The target was precorrin-2 dehydrogenase from Porcincola intestinalis.

Target sequence: MDRDKEKKSQAPCRLLPVLINLSDKHVCVIGGAPEAERYARFLAACTRHLSVLCEEASEELQAMAGGGRLSLLKQSYSREALYGMDVVFCVSGSEALIRDVSAICRTMGITLYTAGRPDKSDFMLDTDLLTD

Starting antibody Fv, numbered sequentially along each chain: VH: EVQLVESGGSVVQPGRALRLSCAASGITLFDLFDYWVRQAPGKGLEWLGYINLVMGKTYYADSVKGRFTISRDNSKNTLYLQMNSLRIEDTAVYYCAKRLINFAKGFEKVFVWGQGTTVTVSS VL: QSVLTQPRSVSGSPGQSVTISCTGTSSDIGGYNSVSWYQQHPGKAPKFMIYDVSKRPSGVPDRFSGSKSGNTASLIISGLQAEDEADYYCSSKARGGKRVFGGGTQLTVL

Co-folded model of the target and the binder:
């Protein structure tokens, strides 16, 4: 059964508001500019183990990586990049990429946030927290 | 259910200081953003600044940067605006506002305004 | 001063639709999906009408809708009613962690 269609046709489960401690969690951001930088700036303050996967890295992401604030994976998406991750932020990408990331995170038990896609996300994020 | 009440507005001379208060009632567990906004007579709305309660960071409009300070007393659930070196152009109605999330309605944003307090700066 | 440009006034008759535009740049409306709209009747505090471009808080009639294209956001009010006569302000997140308002639009219902 397609969970997205069931969600629209039934009263949803309540959202549980929580504060999550990401300090020791391995967090991966997947996507390109400008979203990758926005999420990376925010998440670098939240976890010691931030990775960013993108094909093209901005000067800002490269500087952050050079300063040790994140690990930069300058490559195309592959499923192997998700291995060992606790939380994934898929912040931009094609529908095909989003679908594959969602399927892999579900299979491996990785907590997933997909920007703009609550139907492909395990939690909601208040994007007003993202700053330049 | 959240209500905001501003106080402390008065008539003051240029160069003086004034502190505005904004008392919140109704318990909210995830207060994320508290704002100050003003509206000069016959003019539009102007964001003055806000405090990001998650990161503890404040932001200010260029028009008030260095003169105004936003702070919060969490034990009293009260937001403050300290206004120094007041100018005639600071004459306005001052509003506080609070942006919350209503988790019972699927992550709905709620923006609550106070009724305003009037500051008049005149010689 | 206002960073976002709105028409000074718009008008419509009861039952008609009006659109209020709000034009910014890539550093605000174009760069963020954070447009909000506020309604203000004379002597009253503003009321929250639209957030995140197109989402409507509970208690706001479904005849109010929002959209954006590029650097321009729009508030659409269909089925105009007399109580819709008010000032309308758009707002957006902007670069540097700032927020900005439009200059406001006076809606008259004729």
């Amino acid at each position: 059964m397609d969970r997205d269609k069931e969600k629209k046709s039934q009263a949803p489960c309540r959202l549980l508001p929580v504060l999550i401690n990401l300090s020791d969690k391995h967090v991966c951001v997947i996507g390109g500019a400008p979203e990758a930088e926005r999420y990376a700036r925010f998440l670098a303050a939240c976890t010691r183990h931030l990775s960013v996967l993108c094909e093209e890295a901005s000067e800002e992401l490269q500087a952050m990586a050079g300063g040790g604030r994140l690990s930069l994976l300058k490559q195309s998406y592959s499923r192997e990049a998700l291995y060992g991750m606790d939380v994934v932020f898929c912040v931009s990408g094609s529908e095909a990429l989003i679908r594959d990331v969602s399927a892999i995170c579900r299979t491996m038990g990785i907590t997933l946030y997909t920007a703009g896609r609550p139907d492909k996300s395990d939690f909601m994020l208040d994007t007003d927290l993202l700053t330049d | 259910e959240v209500q905001l009440v501003e106080s402390g507005g008065s008539v003051v001379q240029p160069g003086r200081a004034l502190r505005l208060s904004c008392a919140a009632s109704g318990i909210t567990l995830f207060d994320l953003f508290d704002y100050w906004v003003r509206q000069a007579p016959g003019k539009g709305l102007e964001w003055l600044g806000y405090i990001n309660l998650v990161m503890g960071k404040t932001y200010y409009a260029d028009s008030v940067k260095g003169r105004f300070t936003i702070s919060r007393d969490n034990s009293k659930n009260t937001l403050y605006l300290q206004m120094n070196s007041l100018r005639i152009e600071d004459t306005a109605v001052y509003y506080c506002a609070k942006r919350l999330i209503n988790f019972a309605k699927g992550f709905e944003k709620v923006f609550v305004w106070g009724q305003g307090t009037t500051v008049t700066v005149s010689s | 001063q206002s960073v976002l440009t709105q028409p000074r006034s718009v008008s419509g008759s009861p039952g008609q639709s009006v659109t209020i535009s709000c034009t910014g740049t890539s550093s605000d409306i174009g760069g963020y999906n954070s447009v909000s709209w506020y309604q203000q009747h004379p002597g009253k505090a503003p009321k929250f009408m639209i957030y995140d471009v197109s989402k409507r808080p509970s208690g706001v009639p479904d005849r109010f809708s929002g959209s954006k294209s590029g650097n321009t956001a729009s508030l659409i009010i269909s089925g105009l009613q007399a109580e819709d006569e008010a000032d309308y302000y758009c707002s957006s997140k902007a670069r540097g962690g700032k927020r900005v308002f439009g200059g406001g639009t006076q809606l008259t219902v004729l």

All structures were computer models, and the binding effects were predicted from them rather than measured.

## Variant 1

VH R99Y/G106S was predicted to be severely damaging. In CDR-H3, VH R99 had formed salt bridges with target D126 and D128, while VH G106 only grazed target L15. The variant could not be placed reliably on the target, plausibly because tyrosine lacks the positive charge that those aspartates attract.

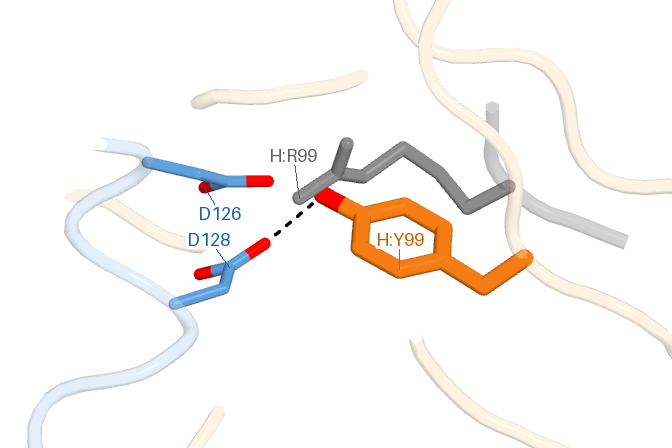
VH R99Y near target D126 and D128, with the old side chain gray, the new one orange and target residues blue. Here and below, any dashes link polar atoms that lie close in one sampled model; the text follows the consensus of the predictions, so the two can differ.

## Variant 2

With VH R99Y and VL K93L, predicted affinity decreased sharply from the starting template. VL K93, in CDR-L3, had hydrogen-bonded to the backbone of target T127 and L130. No dependable binding mode emerged, and the recurrence of VH R99Y cast suspicion on the missing arginine.

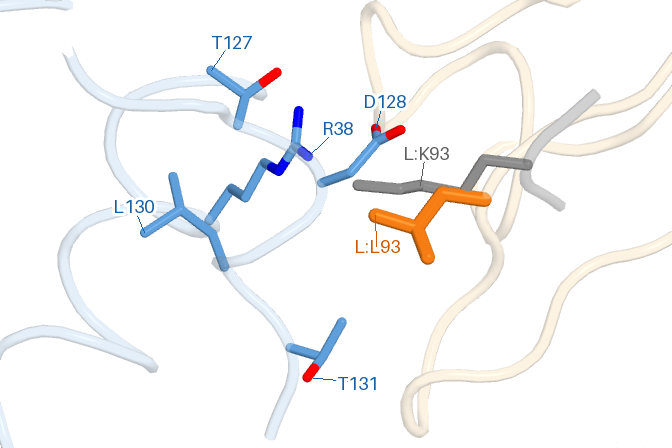
VL K93L beside target R38, T127, D128, L130 and T131.

## Variant 3

VH K105G with VL K93L was predicted to be advantageous and became the template. VL L93 gave up the backbone hydrogen bonds and rested against target T131, while VH position 105 made no lasting contact before or after.

Elsewhere, VH F103 reached target L15, VL Y32 hydrogen-bonded to target R41, and VL S34 replaced VL G31 in bonding to target R38. These shifts may have compensated, but neither mutation could be credited alone.

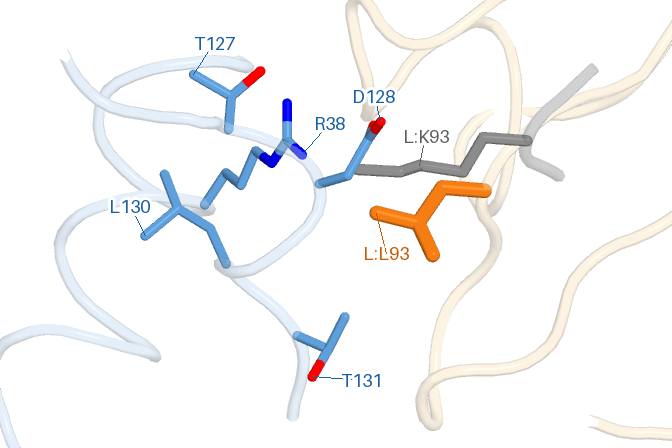
VL K93L with target R38, T127, D128, L130 and T131.

## Variant 4

Combining VH I101R/K109Y with VL Y32W greatly decreased predicted affinity. VH I101 had lain against target D126, VH K109 had paired with target D126 and D128, and VL Y32 had engaged target R38 and R41. Removing the lysine from the aspartates was one possible cause, though the new model was too uncertain to interpret.

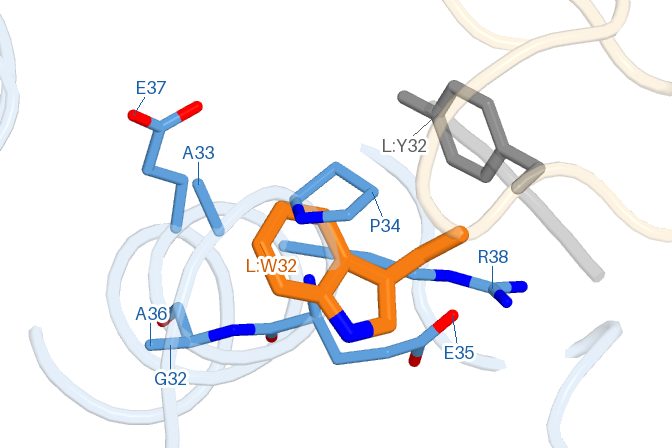
VL Y32W, overlaid on the template's pose, near target residues G32 through R38.

## Variant 5

VH R99Y/G106W was predicted to be highly damaging and gave no reliable complex. Tryptophan added bulk where glycine had brushed target L15, but the feature shared with variants 1 and 2 was removal of the VH R99 salt bridges, making that the likelier explanation.

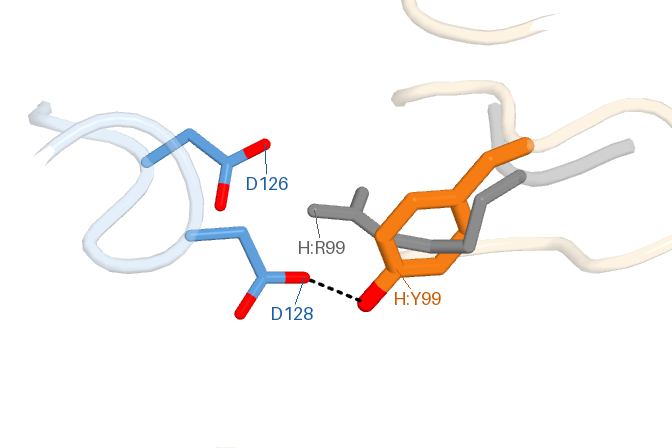
VH R99Y facing target D126 and D128.

## Variant 6

Predicted affinity increased with VL Y32W/L93K/R95H, which was carried forward. In CDR-L1, the larger ring of VL W32 stayed against target R38 and extended over L130, T131 and D132, though the bond to R41 disappeared. Restored VL K93 recovered its backbone hydrogen bonds. VL R95 had formed salt bridges with target E60 and D132 but sat near the like-charged R41; histidine instead hydrogen-bonded to D132.

VL G31 regained its bond to target R38, while VH Y59, I101 and F103 lost contacts. Broader packing, recovered bonds and reduced repulsion could all have contributed.

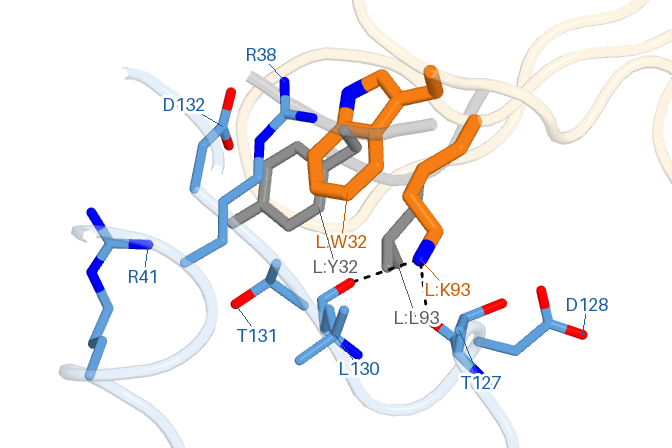
VL Y32W/L93K among target R38, R41, T127, D128 and L130 through D132.

## Variant 7

VH L100F/E108Q was predicted to be tolerated without benefit, so the template stayed. Neither CDR-H3 position touched the target consistently before or after, which may explain why adding a ring and removing a charge mattered little.

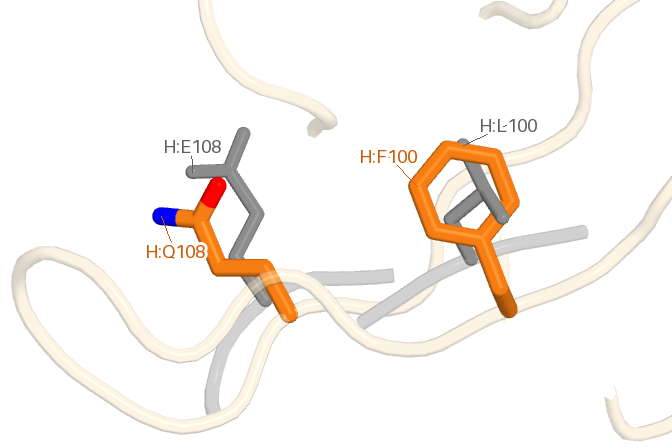
VH L100F/E108Q, with no target residue close enough to draw.

## Variant 8

VH L29I with VL D28N left predicted affinity essentially unchanged and was not retained. These were conservative mutations in CDR-H1 and CDR-L1, where neither the old nor the new residues held a stable target contact.

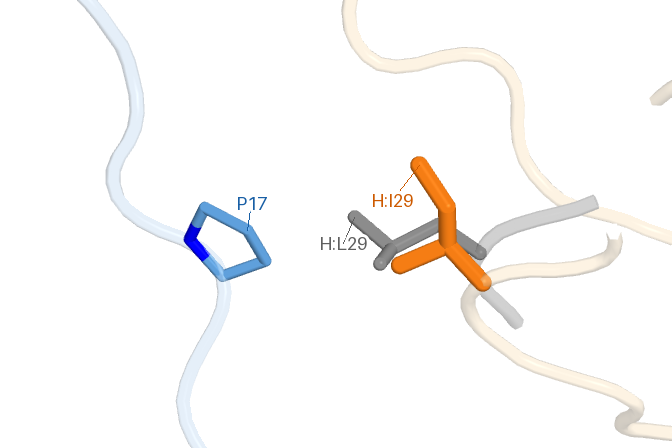
VH L29I near target P17.

## Variant 9

Predicted affinity decreased with VH R99K and VL G97L. VH K99 preserved the salt bridges to target D126 and D128, and VL L97 settled against target T131, which glycine had only skimmed. However, VL R99 replaced VH K109 in pairing with target D128, and VL H95 and G96 lost their bonds to target D132. Leucine may have distorted CDR-L3, or lysine may have been an imperfect substitute for arginine.

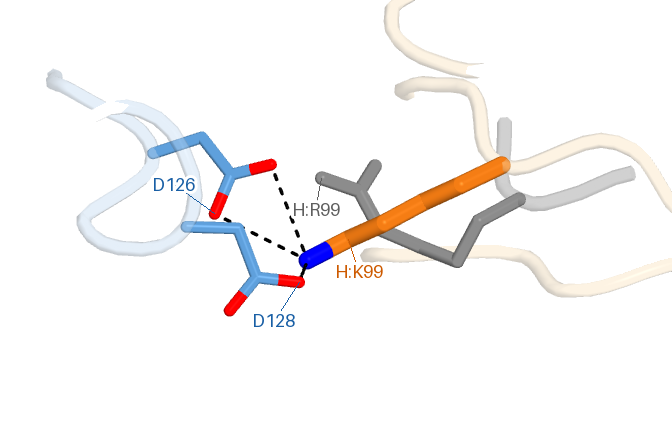
VH R99K beside target D126 and D128.

## Variant 10

Together, VH L100F/E108Q and VL D28N were predicted to be neutral, and the template stood. These positions again lacked persistent target contacts, so pooling tolerated mutations apparently added nothing to the interface.

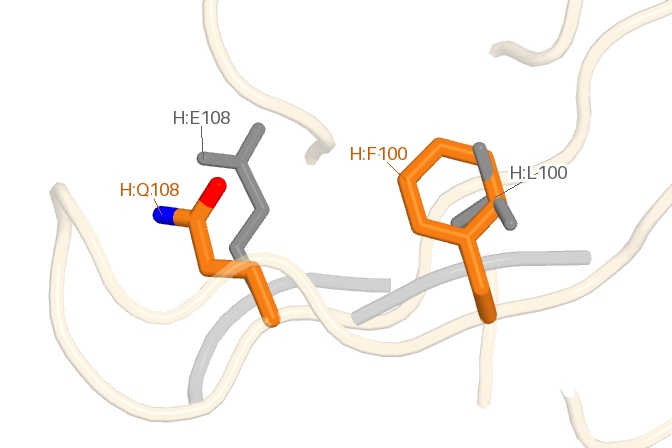
VH L100F/E108Q, with no target residue within drawing range.

## Variant 11

VH F33Y/K109Y with VL A94Y brought a large decrease in predicted affinity. VH F33 had leaned on target D128 and L129, VH K109 had paired with target D128, and VL A94 had scarcely reached target D132. No trustworthy arrangement was found. As in variant 4, losing the lysine was a plausible but unisolated cause.

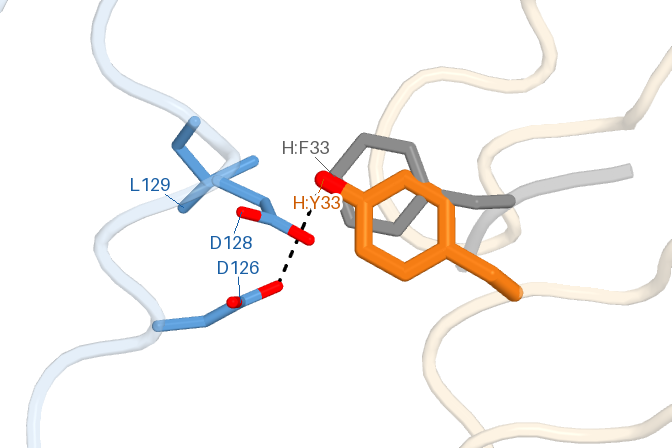
VH F33Y near target D126, D128 and L129.

## Variant 12

VH G105Y/F107N with VL G31A was predicted to be damaging. VH F107 had spanned target M124, L125 and D126, whereas asparagine reached only M124. VH Y105 found no steady partner and VL A31 kept the backbone bond to target R38, but VL H95 lost its bond to target D132. Losing the ring's broad packing seemed the simplest explanation.

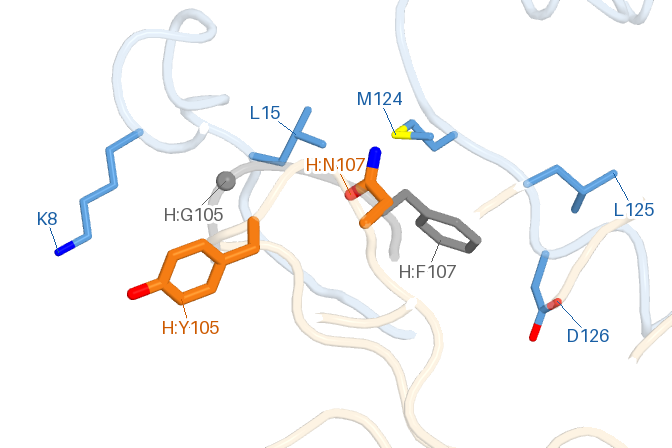
VH G105Y/F107N with target K8, L15, M124, L125 and D126.

## Variant 13

For VH Y59I/F103Y/F107L, predicted affinity decreased. VH I59 lost a marginal contact with target T131, and VH Y103 remained on target P17. VH L107 retained target M124 but not L125 or D126, and VL H95 again let go of target D132. This suggested that hydrophobicity alone could not replace the flat ring of VH F107.

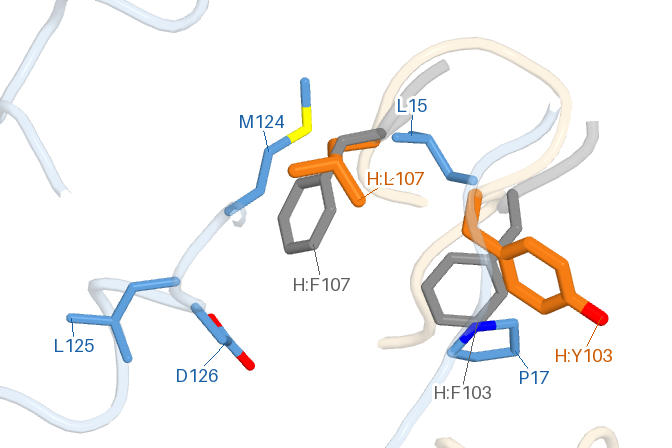
VH F103Y/F107L with target L15, P17, M124, L125 and D126.

## Variant 14

VH F33I/F107I was predicted to be strongly damaging. VH I33 still met target D128 and L129, while VH I107 touched target L15 and M124 but left L125 and D126. VH V54 lost target L129 and VL H95 lost target D132. New packing by VH Y59, R99 and I101 apparently could not offset replacing both rings with smaller, branched side chains.

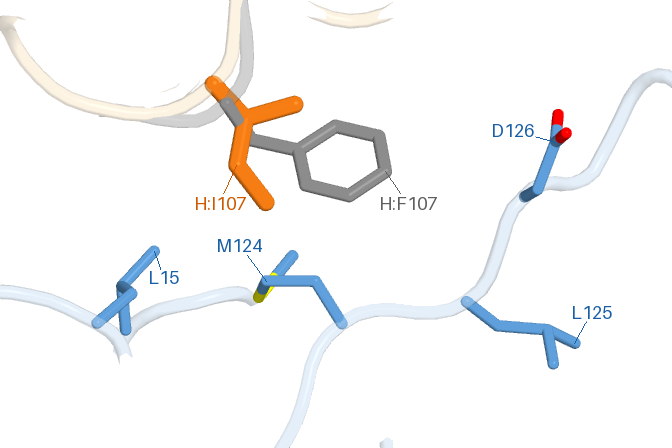
VH F107I beside target L15, M124, L125 and D126.

## Variant 15

Predicted affinity decreased steeply with VH R99L/F107K. VH L99 lost the salt bridges and hardly reached target D128. VH K107 formed a salt bridge with target D126 but gave up M124 and L125. Despite extra packing by VH L32, Y59 and I101, the relocated charge seemed unable to replace the arginine and the ring.

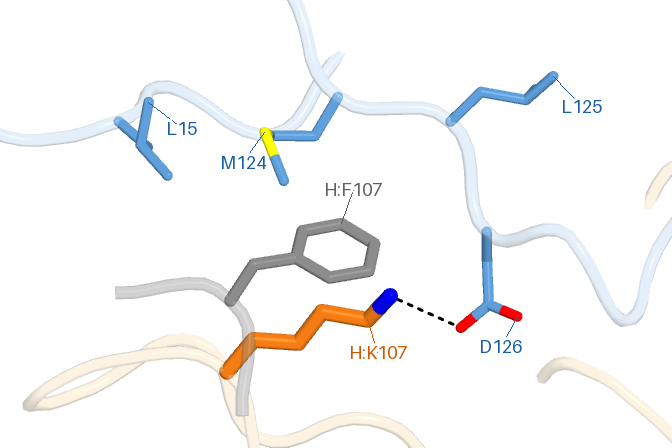
VH F107K near target L15, M124, L125 and D126.

## Variant 16

VH L100F/F111M was predicted to be advantageous and was adopted as the template. Neither CDR-H3 position engaged the target steadily before or after, so contacts did not explain the gain. VH L100F had appeared in neutral variants, hinting at VH F111M or the combination, but the methionine was never tested alone.

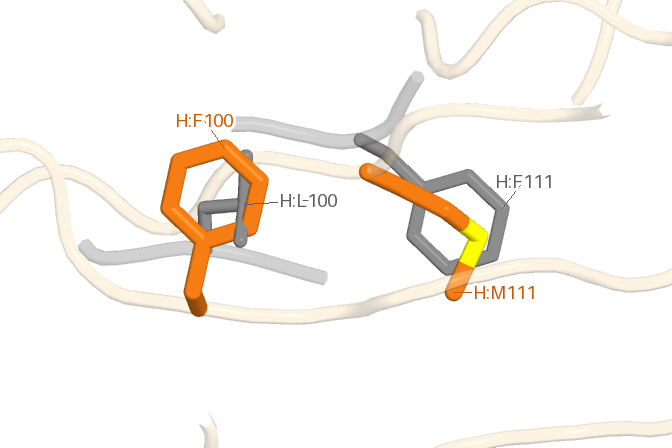
VH L100F/F111M, with no target residue near enough to show.

## Variant 17

VL K93R/G97K decreased predicted affinity. VL R93 kept the bonds to the backbone of target T127 and L130, and VL K97, like glycine, only grazed target T131 and D132. The VL G96 bond shifted to the backbone of target D132. Such small changes offered no clear explanation.

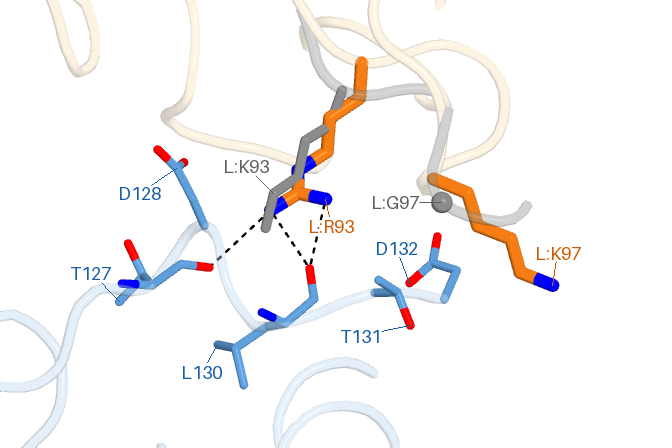
VL K93R/G97K with target T127, D128, L130, T131 and D132.

## The final design

Variant 16 was best overall, with predicted affinity far above the start. It carried VH L100F/K105G/F111M and VL Y32W/R95H.

Final sequence: VH: EVQLVESGGSVVQPGRALRLSCAASGITLFDLFDYWVRQAPGKGLEWLGYINLVMGKTYYADSVKGRFTISRDNSKNTLYLQMNSLRIEDTAVYYCAKRFINFAGGFEKVMVWGQGTTVTVSS VL: QSVLTQPRSVSGSPGQSVTISCTGTSSDIGGWNSVSWYQQHPGKAPKFMIYDVSKRPSGVPDRFSGSKSGNTASLIISGLQAEDEADYYCSSKAHGGKRVFGGGTQLTVL

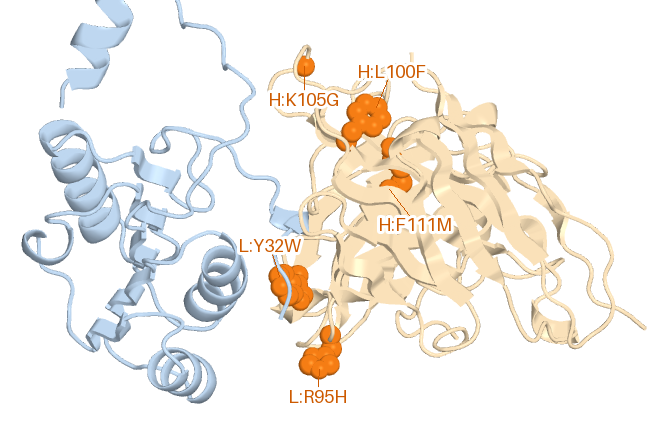
The final complex, with the target pale blue, the binder pale orange and side chains differing from the start as orange spheres.

The predictions favored positive charges facing target D126 and D128, supplied by VH R99 and K109, with aromatic packing around them: VH F107 across target M124 through D126, and VH F33 on target D128 and L129. Hydrophobic VH F30 and F103 covered target P17, while VH V54 and M55 met target L129 and F42, respectively.

In VL, the favored combination placed the broad W32 ring against target R38 and L130 through D132. VL K93 donated hydrogen bonds to the target backbone, and VL H95 and G96 bonded to target D132.

Because mutations always came in groups, these preferences remained inferences. The predictions argued against uncharged residues at VH 99 or 109, nonaromatic residues at VH 107 and, more tentatively, replacing VH F33 or enlarging VL G97. They left the most freedom at loop positions without steady target contacts.